The target is a polymerase beta nucleotidyltransferase domain-containing protein from the Parcubacteria group: MISVPLLSQEFAELASERGLVLGVLFGSQATGKTHAQSDIDIGFIAERRLGLREIAELQEELMTKTGYGNIELVDLKNAPPLLLKKVAEEGVLLYEQEVDLFNRFKVYSIKLYMEARPLYKLQGASIQSFIKRHA

The starting binder is a 115-residue nanobody (VHH): QVQLQESGGGLVQAGGSLRLSCAVSGIAVSSASMYWYRQAPGKQRELVAIIQRRGYTHYADSAKGRFTISRDNTKNTVYLQMDNLKPEDTAVYYCNAKQGFASYWGQGTQVTVSS

Predicted complex (target, then binder):
Amino acid sequence: MISVPLLSQEFAELASERGLVLGVLFGSQATGKTHAQSDIDIGFIAERRLGLREIAELQEELMTKTGYGNIELVDLKNAPPLLLKKVAEEGVLLYEQEVDLFNRFKVYSIKLYMEARPLYKLQGASIQSFIKRHA
Amino acid sequence: QVQLQESGGGLVQAGGSLRLSCAVSGIAVSSASMYWYRQAPGKQRELVAIIQRRGYTHYADSAKGRFTISRDNTKNTVYLQMDNLKPEDTAVYYCNAKQGFASYWGQGTQVTVSS
């Protein structure tokens, strides 16, 4: 079982060093639907766009500091609306640079998803039509 | 005994394409984060692409839009599709598997892009 306080503490230390403004635990560890091999999914936002090496280094540092080997970092600035909605609905806050930042993120993410929702419904209907034609 | 074996390198004209393969034994590719690195002569090794355990992919700016990392769980193999190759892509390309705290490396495959 993972310790959210430990994750939050170690994330906050890295955030001050690397310019992270938001950290959110999501997925199975956030919902409690875990397996023996469950990943630790952490979404982040940084002040500036981080390069591939920087993200990989952050992930490794967090793994080392926490002792958890299955941490995967996801850059929320590059995430699609459906993933942002998942993080907003399921997420457990690890770190926010400013009070209420996560709440503002949630509002933004839900709005973005609702704006994209007609496209998702069209995609679903197209899949169902394909399945029916080839059944 | 985890083993990674790269293949698919070679000499190619600028603007051409190559697909690198990394055959993995000893672990399932789906249980690890898989990385492609490259190292040109006299330069530091640089990270090119990642495919995470859940399938999310990430690319260096130098590779974005031209390279695609993918995997085939049934063949236990990771690929790097490299399109619109440039002379500056000339390097030895290495496959790396990270599973928890363990890290496993292949021996590399040479890619040479002529102008």

The site has an acidic patch, target Asp39, Asp41 and Glu72, which meets Gln52, Arg53 and Arg54 of the binder's CDR2. Target Leu52, on a helix, lies against binder Leu47, Ile50 and His58, while CDR3 reaches target Glu60, Met63 and the loop from Gly67 to Gly69. Numbering is sequential along each chain and follows no antibody scheme.

All structures and binding outcomes here are computed predictions, and none comes from an assay. Each candidate makes one substitution in the current lead, the best binder so far.

## Candidate 1: Gly100Met

Following Gly100Met, predicted affinity falls sharply relative to the starting design. Gly100 in CDR3 only grazes target Met63 and Gly69, and with methionine the binder cannot be placed reliably. The loop may lack room for a side chain here, or need glycine's backbone freedom.

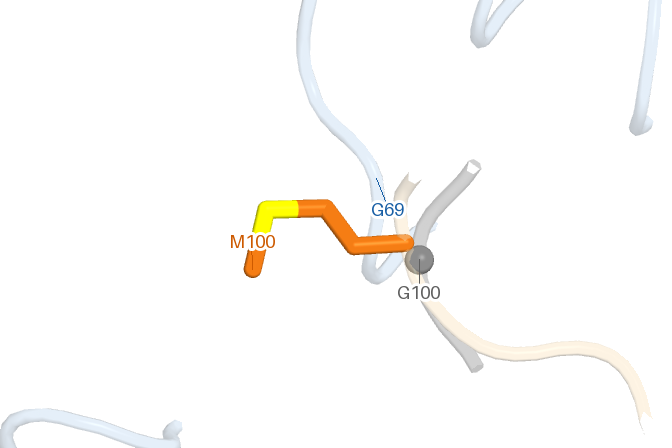
Gly100Met is laid onto the earlier design's pose, with the old residue gray, the new one orange and target Gly69 blue. Throughout, dashed lines are the polar contacts of just the one model drawn; the text goes by what most predictions agree on, which may be fewer bonds.

## Candidate 2: Tyr56Arg

In the Tyr56Arg variant, predicted recognition of the target improves, and it becomes the current lead. Tyr56 in CDR2 rested against target Leu83. Arginine instead lies against target Phe26 and Val74 and forms salt bridges with Asp41 and Glu72. A long aliphatic stem with a positive tip seems well suited to a nonpolar surface bordered by acids.

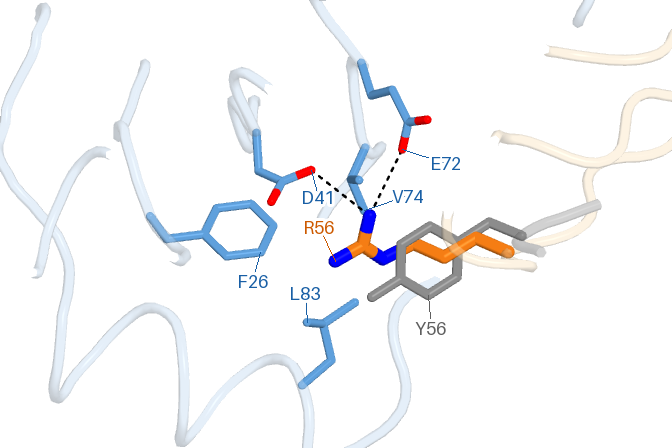
Tyr56Arg is shown with target Phe26, Asp41, Glu72, Val74 and Leu83.

## Candidate 3: Ile50Pro

Carrying Ile50Pro, the nanobody is expected to bind far more weakly than the current lead. Ile50 in CDR2 sits against target Leu52, whereas the proline variant has no convincing binding mode. Proline restricts the backbone and lacks an amide hydrogen, so it may distort the strand leading into the loop.

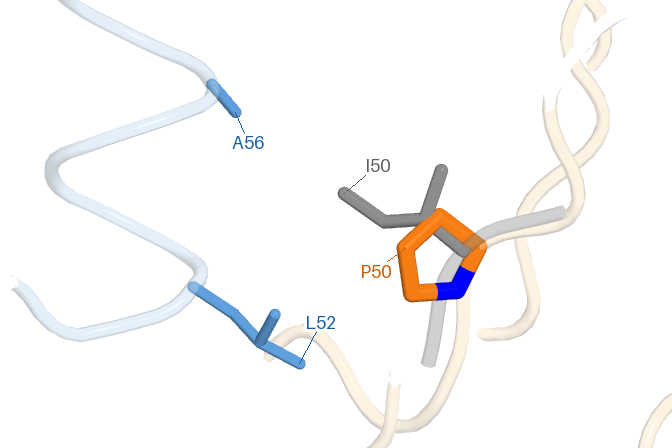
Ile50Pro is shown with target Leu52 and Ala56.

## Candidate 4: Tyr35Trp

If I had to sum up the prediction for Tyr35Trp in a word, it'd be neutral. Tyr35 in CDR1 just brushes target Gln59. Tryptophan makes contact with target Ala56, but the salt bridge from binder Lys98 to target Glu60 disappears. Gain and loss may cancel, and Tyr35 stays.

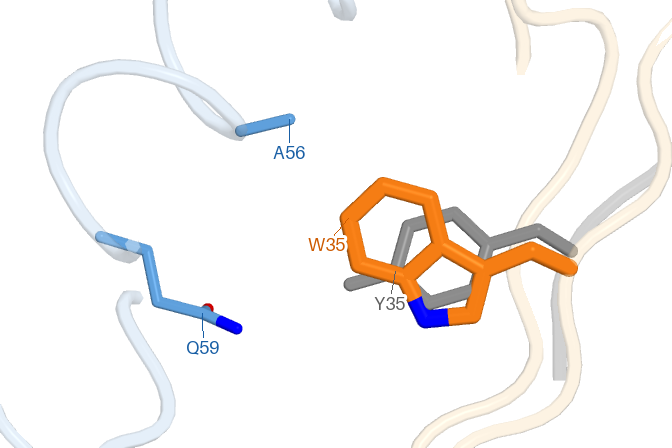
Tyr35Trp is shown with target Ala56 and Gln59.

## Candidate 5: Arg56Leu

With Arg56Leu included, the binder is predicted to track the current lead closely. Leucine keeps the contact with target Val74 but gives up Phe26 and the salt bridges. Elsewhere, binder Ser33 gains a hydrogen bond to target Glu72, binder Arg53 settles against that same glutamate, and binder Arg54 picks up target Phe26. These gains may compensate, so charge at position 56 appears dispensable. Arg56 is retained.

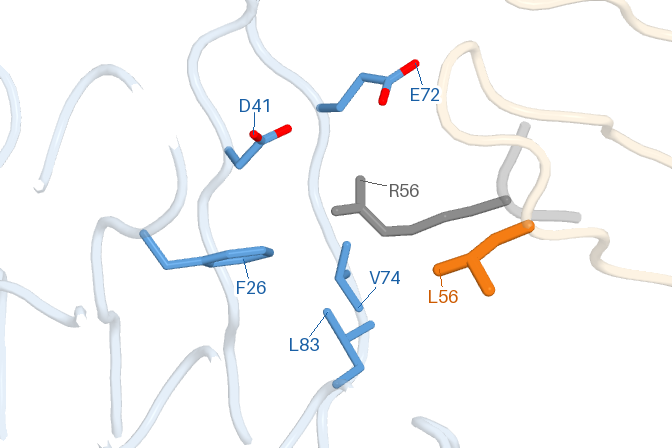
Arg56Leu is shown with target Phe26, Asp41, Glu72, Val74 and Leu83.

## Candidate 6: Arg56Gln

For modelled binding, Arg56Gln is detrimental compared with the current lead. Glutamine hydrogen-bonds to the backbone of target Asp75, losing arginine's packing and salt bridges. New hydrogen bonds from binder Gln52 to target Gln59, and from the binder's Arg54 backbone to target Glu72, do not make up the difference. Since leucine is tolerated, I suspect that the nonpolar contact with target Val74 matters.

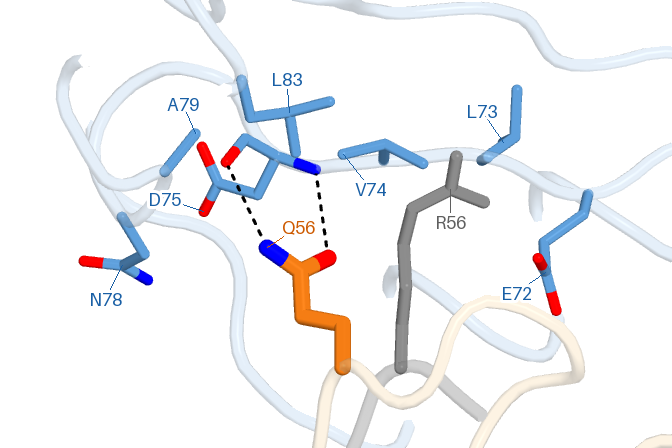
Arg56Gln is shown with target Glu72, Leu73, Val74, Asp75 and nearby residues.

## Candidate 7: Gly100Ala

Following Gly100Ala, computed affinity drops far below that of the current lead. Glycine's glancing approach to target Met63 and Gly69 gives way to a complex with no dependable arrangement. Even a methyl group appears too much, which suggests a very tight space or a backbone conformation that favors glycine.

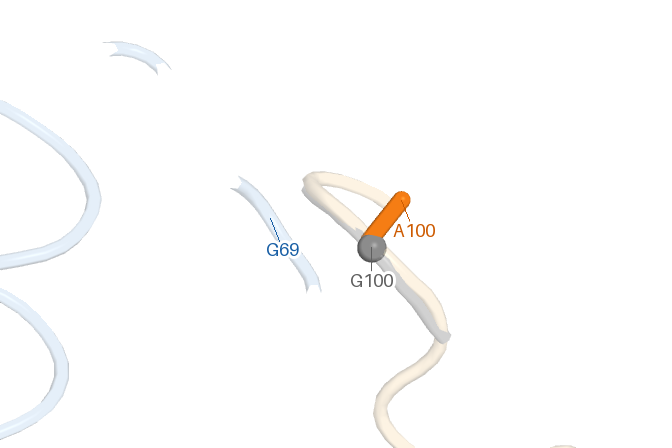
Gly100Ala is laid onto the earlier design's pose beside target Gly69.

## Candidate 8: Phe101Tyr

In the Phe101Tyr variant, predicted recognition is much poorer than in the current lead. Phe101 in CDR3 nestles against target Met63, Gly67, Tyr68 and Gly69, while the variant's placement is uncertain. Tyrosine adds only a hydroxyl, which may clash here or be buried without a partner.

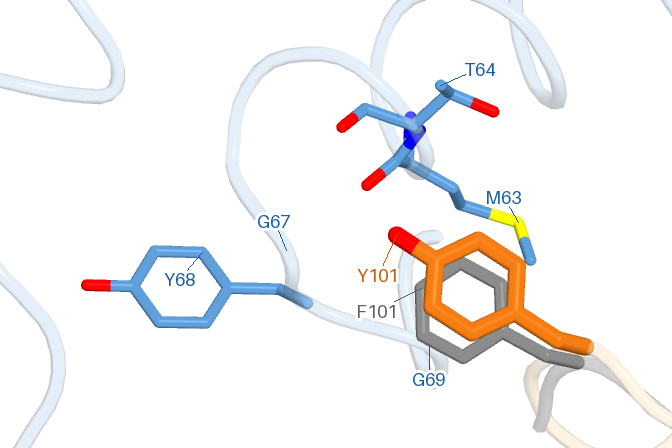
Phe101Tyr is laid onto the earlier design's pose among target Met63, Thr64, Gly67, Tyr68 and Gly69.

## Candidate 9: Arg53Tyr

Carrying Arg53Tyr, the nanobody is predicted to be a much weaker binder than the current lead. Arg53 lies against target Asp39, forms a salt bridge with it and hydrogen-bonds to the backbone of target Gln37, while its own backbone bonds to target Glu72. Tyrosine yields no trustworthy complex. A rigid, neutral ring presumably cannot replace arginine along this acidic loop.

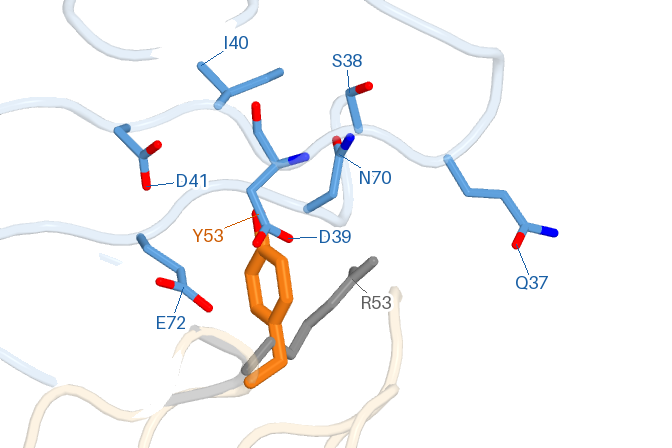
Arg53Tyr is laid onto the earlier design's pose near target Gln37 through Asp41, Asn70 and Glu72.

## Candidate 10: Arg56Pro

Summed up briefly, the prediction for Arg56Pro is far worse than for the current lead. No reliable binding geometry emerges. Proline could hardly reproduce arginine's reach to target Phe26, Val74 and the acids, and it may also bend CDR2 out of shape.

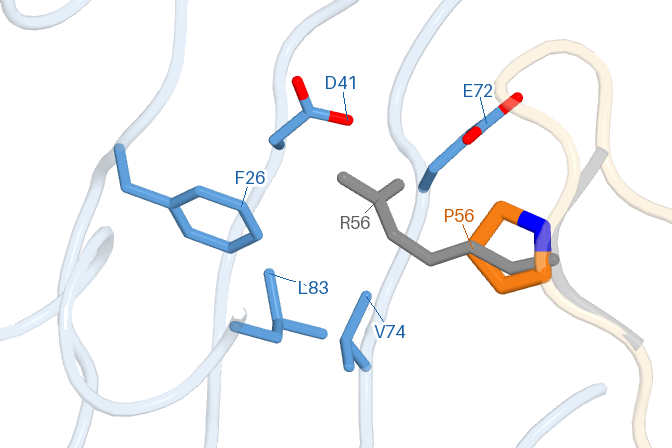
Arg56Pro is laid onto the earlier design's pose with target Phe26, Asp41, Glu72, Val74 and Leu83.

## Candidate 11: Arg56Thr

As long as Arg56Thr is included, the binder is expected to underperform the current lead. Threonine makes no lasting contact where arginine had packing and salt bridges. Binder Ser33 and Arg53 gain the same contacts with target Glu72 as in the leucine variant, so those alone seem insufficient. Threonine is probably too short to reach target Val74.

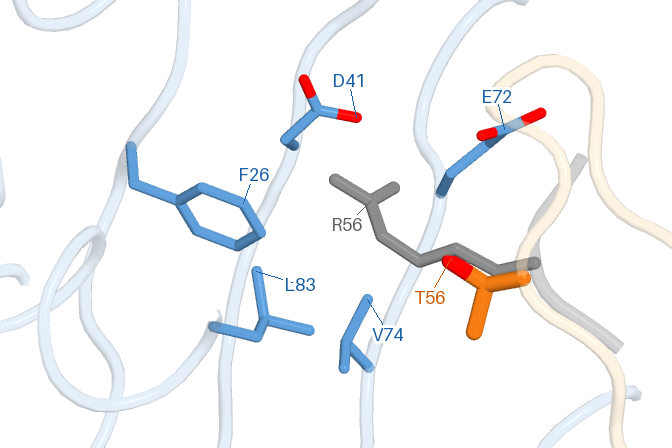
Arg56Thr is shown with target Phe26, Asp41, Glu72, Val74 and Leu83.

## Candidate 12: Arg53Val

For predicted binding, Arg53Val is severely detrimental relative to the current lead. Valine has neither the length nor the polar tip with which arginine engages target Gln37 and Asp39, and the binder finds no well-defined position. With both an aromatic and a small aliphatic replacement faring badly, I infer that reach and charge matter here.

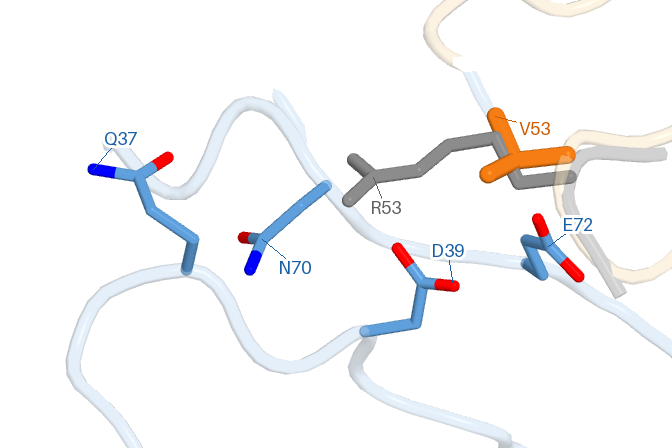
Arg53Val is shown with target Gln37, Asp39, Asn70 and Glu72.

## Candidate 13: Arg54Lys

Following Arg54Lys, predicted affinity increases over the current lead, and the substitution is carried forward alongside Tyr56Arg. Lysine preserves the contact with target Asp39 and the salt bridge to Asp41. Arginine also sat close to the positive charge of target Lys86, which the new side chain avoids. Reduced repulsion is the likely benefit.

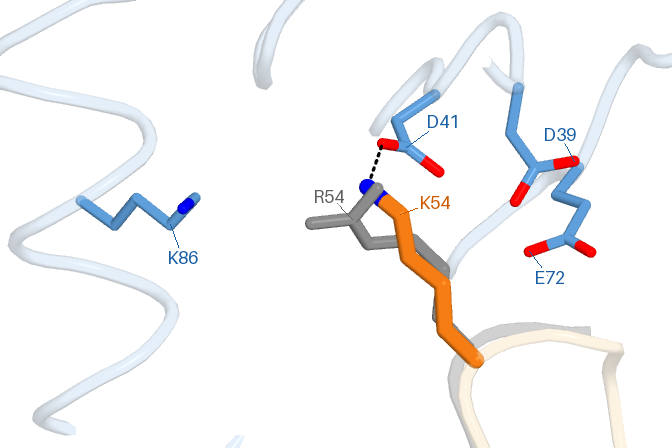
Arg54Lys is shown with target Asp39, Asp41, Glu72 and Lys86.

## Candidate 14: Ile50Val

In the Ile50Val variant, modelled recognition is about equal to that of the current lead. Both β-branched side chains rest on target Leu52, so isoleucine's extra carbon seems to add little. Ile50 stays.

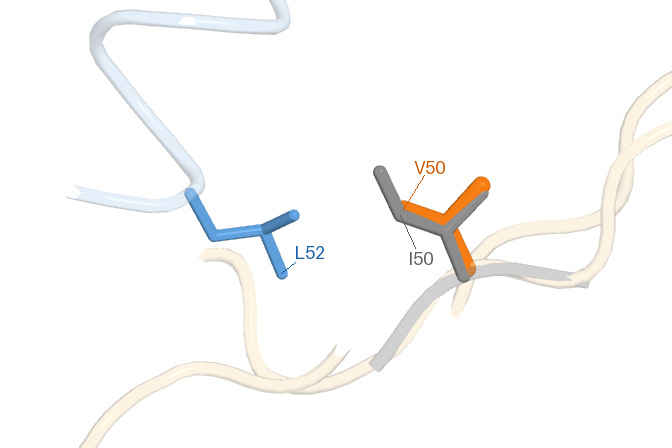
Ile50Val is shown with target Leu52.

## Candidate 15: Ser33Ala

Carrying Ser33Ala, the nanobody is expected to bind much like the current lead. Ser33 in CDR1 only skims target Glu72, and alanine makes no persistent contact. Binder Arg56 also loses touch with target Phe26, apparently at little cost. The substitution is not kept.

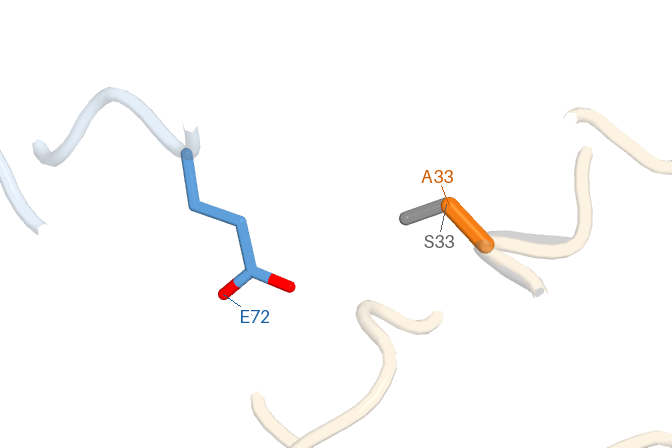
Ser33Ala is shown with target Glu72.

## Candidate 16: His58Met

In a word, the prediction for His58Met is better, and this variant becomes the current lead. His58 in CDR2 lay against target Leu52 in the starting design, but that contact is marginal once Arg56 and Lys54 are in place. Methionine restores it, probably because a flexible, nonpolar side chain fits against leucine more readily than a polar ring does.

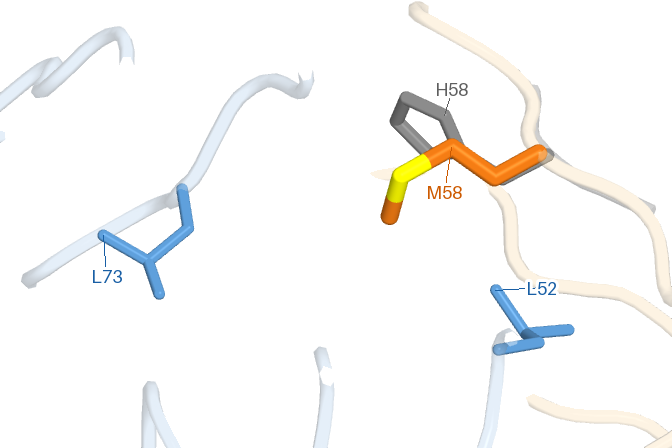
His58Met is shown with target Leu52 and Leu73.

## Candidate 17: Tyr59Phe

With Tyr59Phe included, the binder is predicted to stay level with the current lead. Either ring at this CDR2 position makes only slight contact with target Leu52, so the hydroxyl appears unimportant to the interface. Tyr59 is retained.

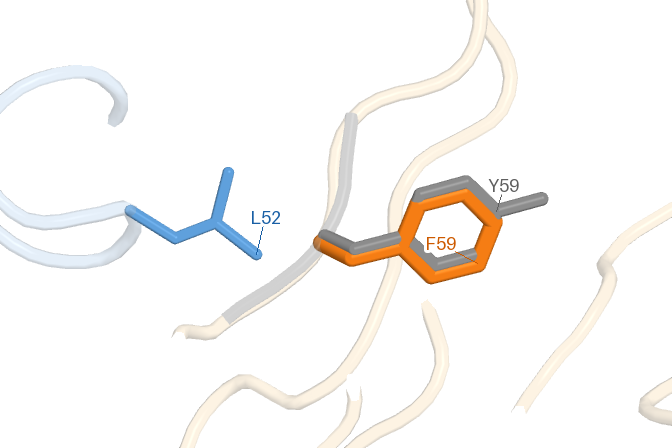
Tyr59Phe is shown with target Leu52.

## The final design

The best design combines Tyr56Arg/Arg54Lys/His58Met: QVQLQESGGGLVQAGGSLRLSCAVSGIAVSSASMYWYRQAPGKQRELVAIIQRKGRTMYADSAKGRFTISRDNTKNTVYLQMDNLKPEDTAVYYCNAKQGFASYWGQGTQVTVSS

It is predicted to bind far better than the starting nanobody, and its interface is modelled with confidence. Binder framework Asp61 now forms a salt bridge with target Arg49, although binder Lys64 remains near that same positive charge. Neither position was varied.

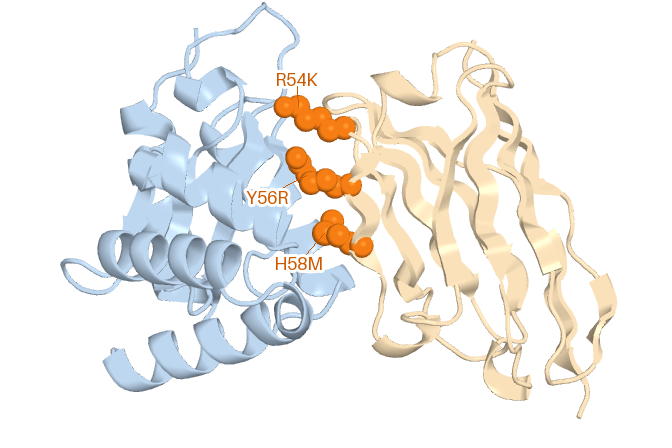
The whole final complex is shown with the target pale blue, the binder pale orange and the side chains that differ from the start as orange spheres.

## What this target wants

The predictions favor a CDR2 that brings positive charge to target Asp39, Asp41 and Glu72. On the binder, that means arginine at 53 and lysine at 54, which reaches target Asp41 while staying clear of Lys86. Position 56 does best with a side chain that lies against target Val74, either arginine or leucine. Around target Leu52, the preference is for nonpolar binder residues: isoleucine or valine at 50 and methionine at 58. In CDR3, Gly100 and Phe101 are best left intact beside target Met63 and the Gly67 to Gly69 loop.

The predictions argue against proline at binder positions 50 or 56, glutamine or threonine at 56, and tyrosine or valine at 53. They also disfavor additions as small as a methyl at 100 or a hydroxyl at 101.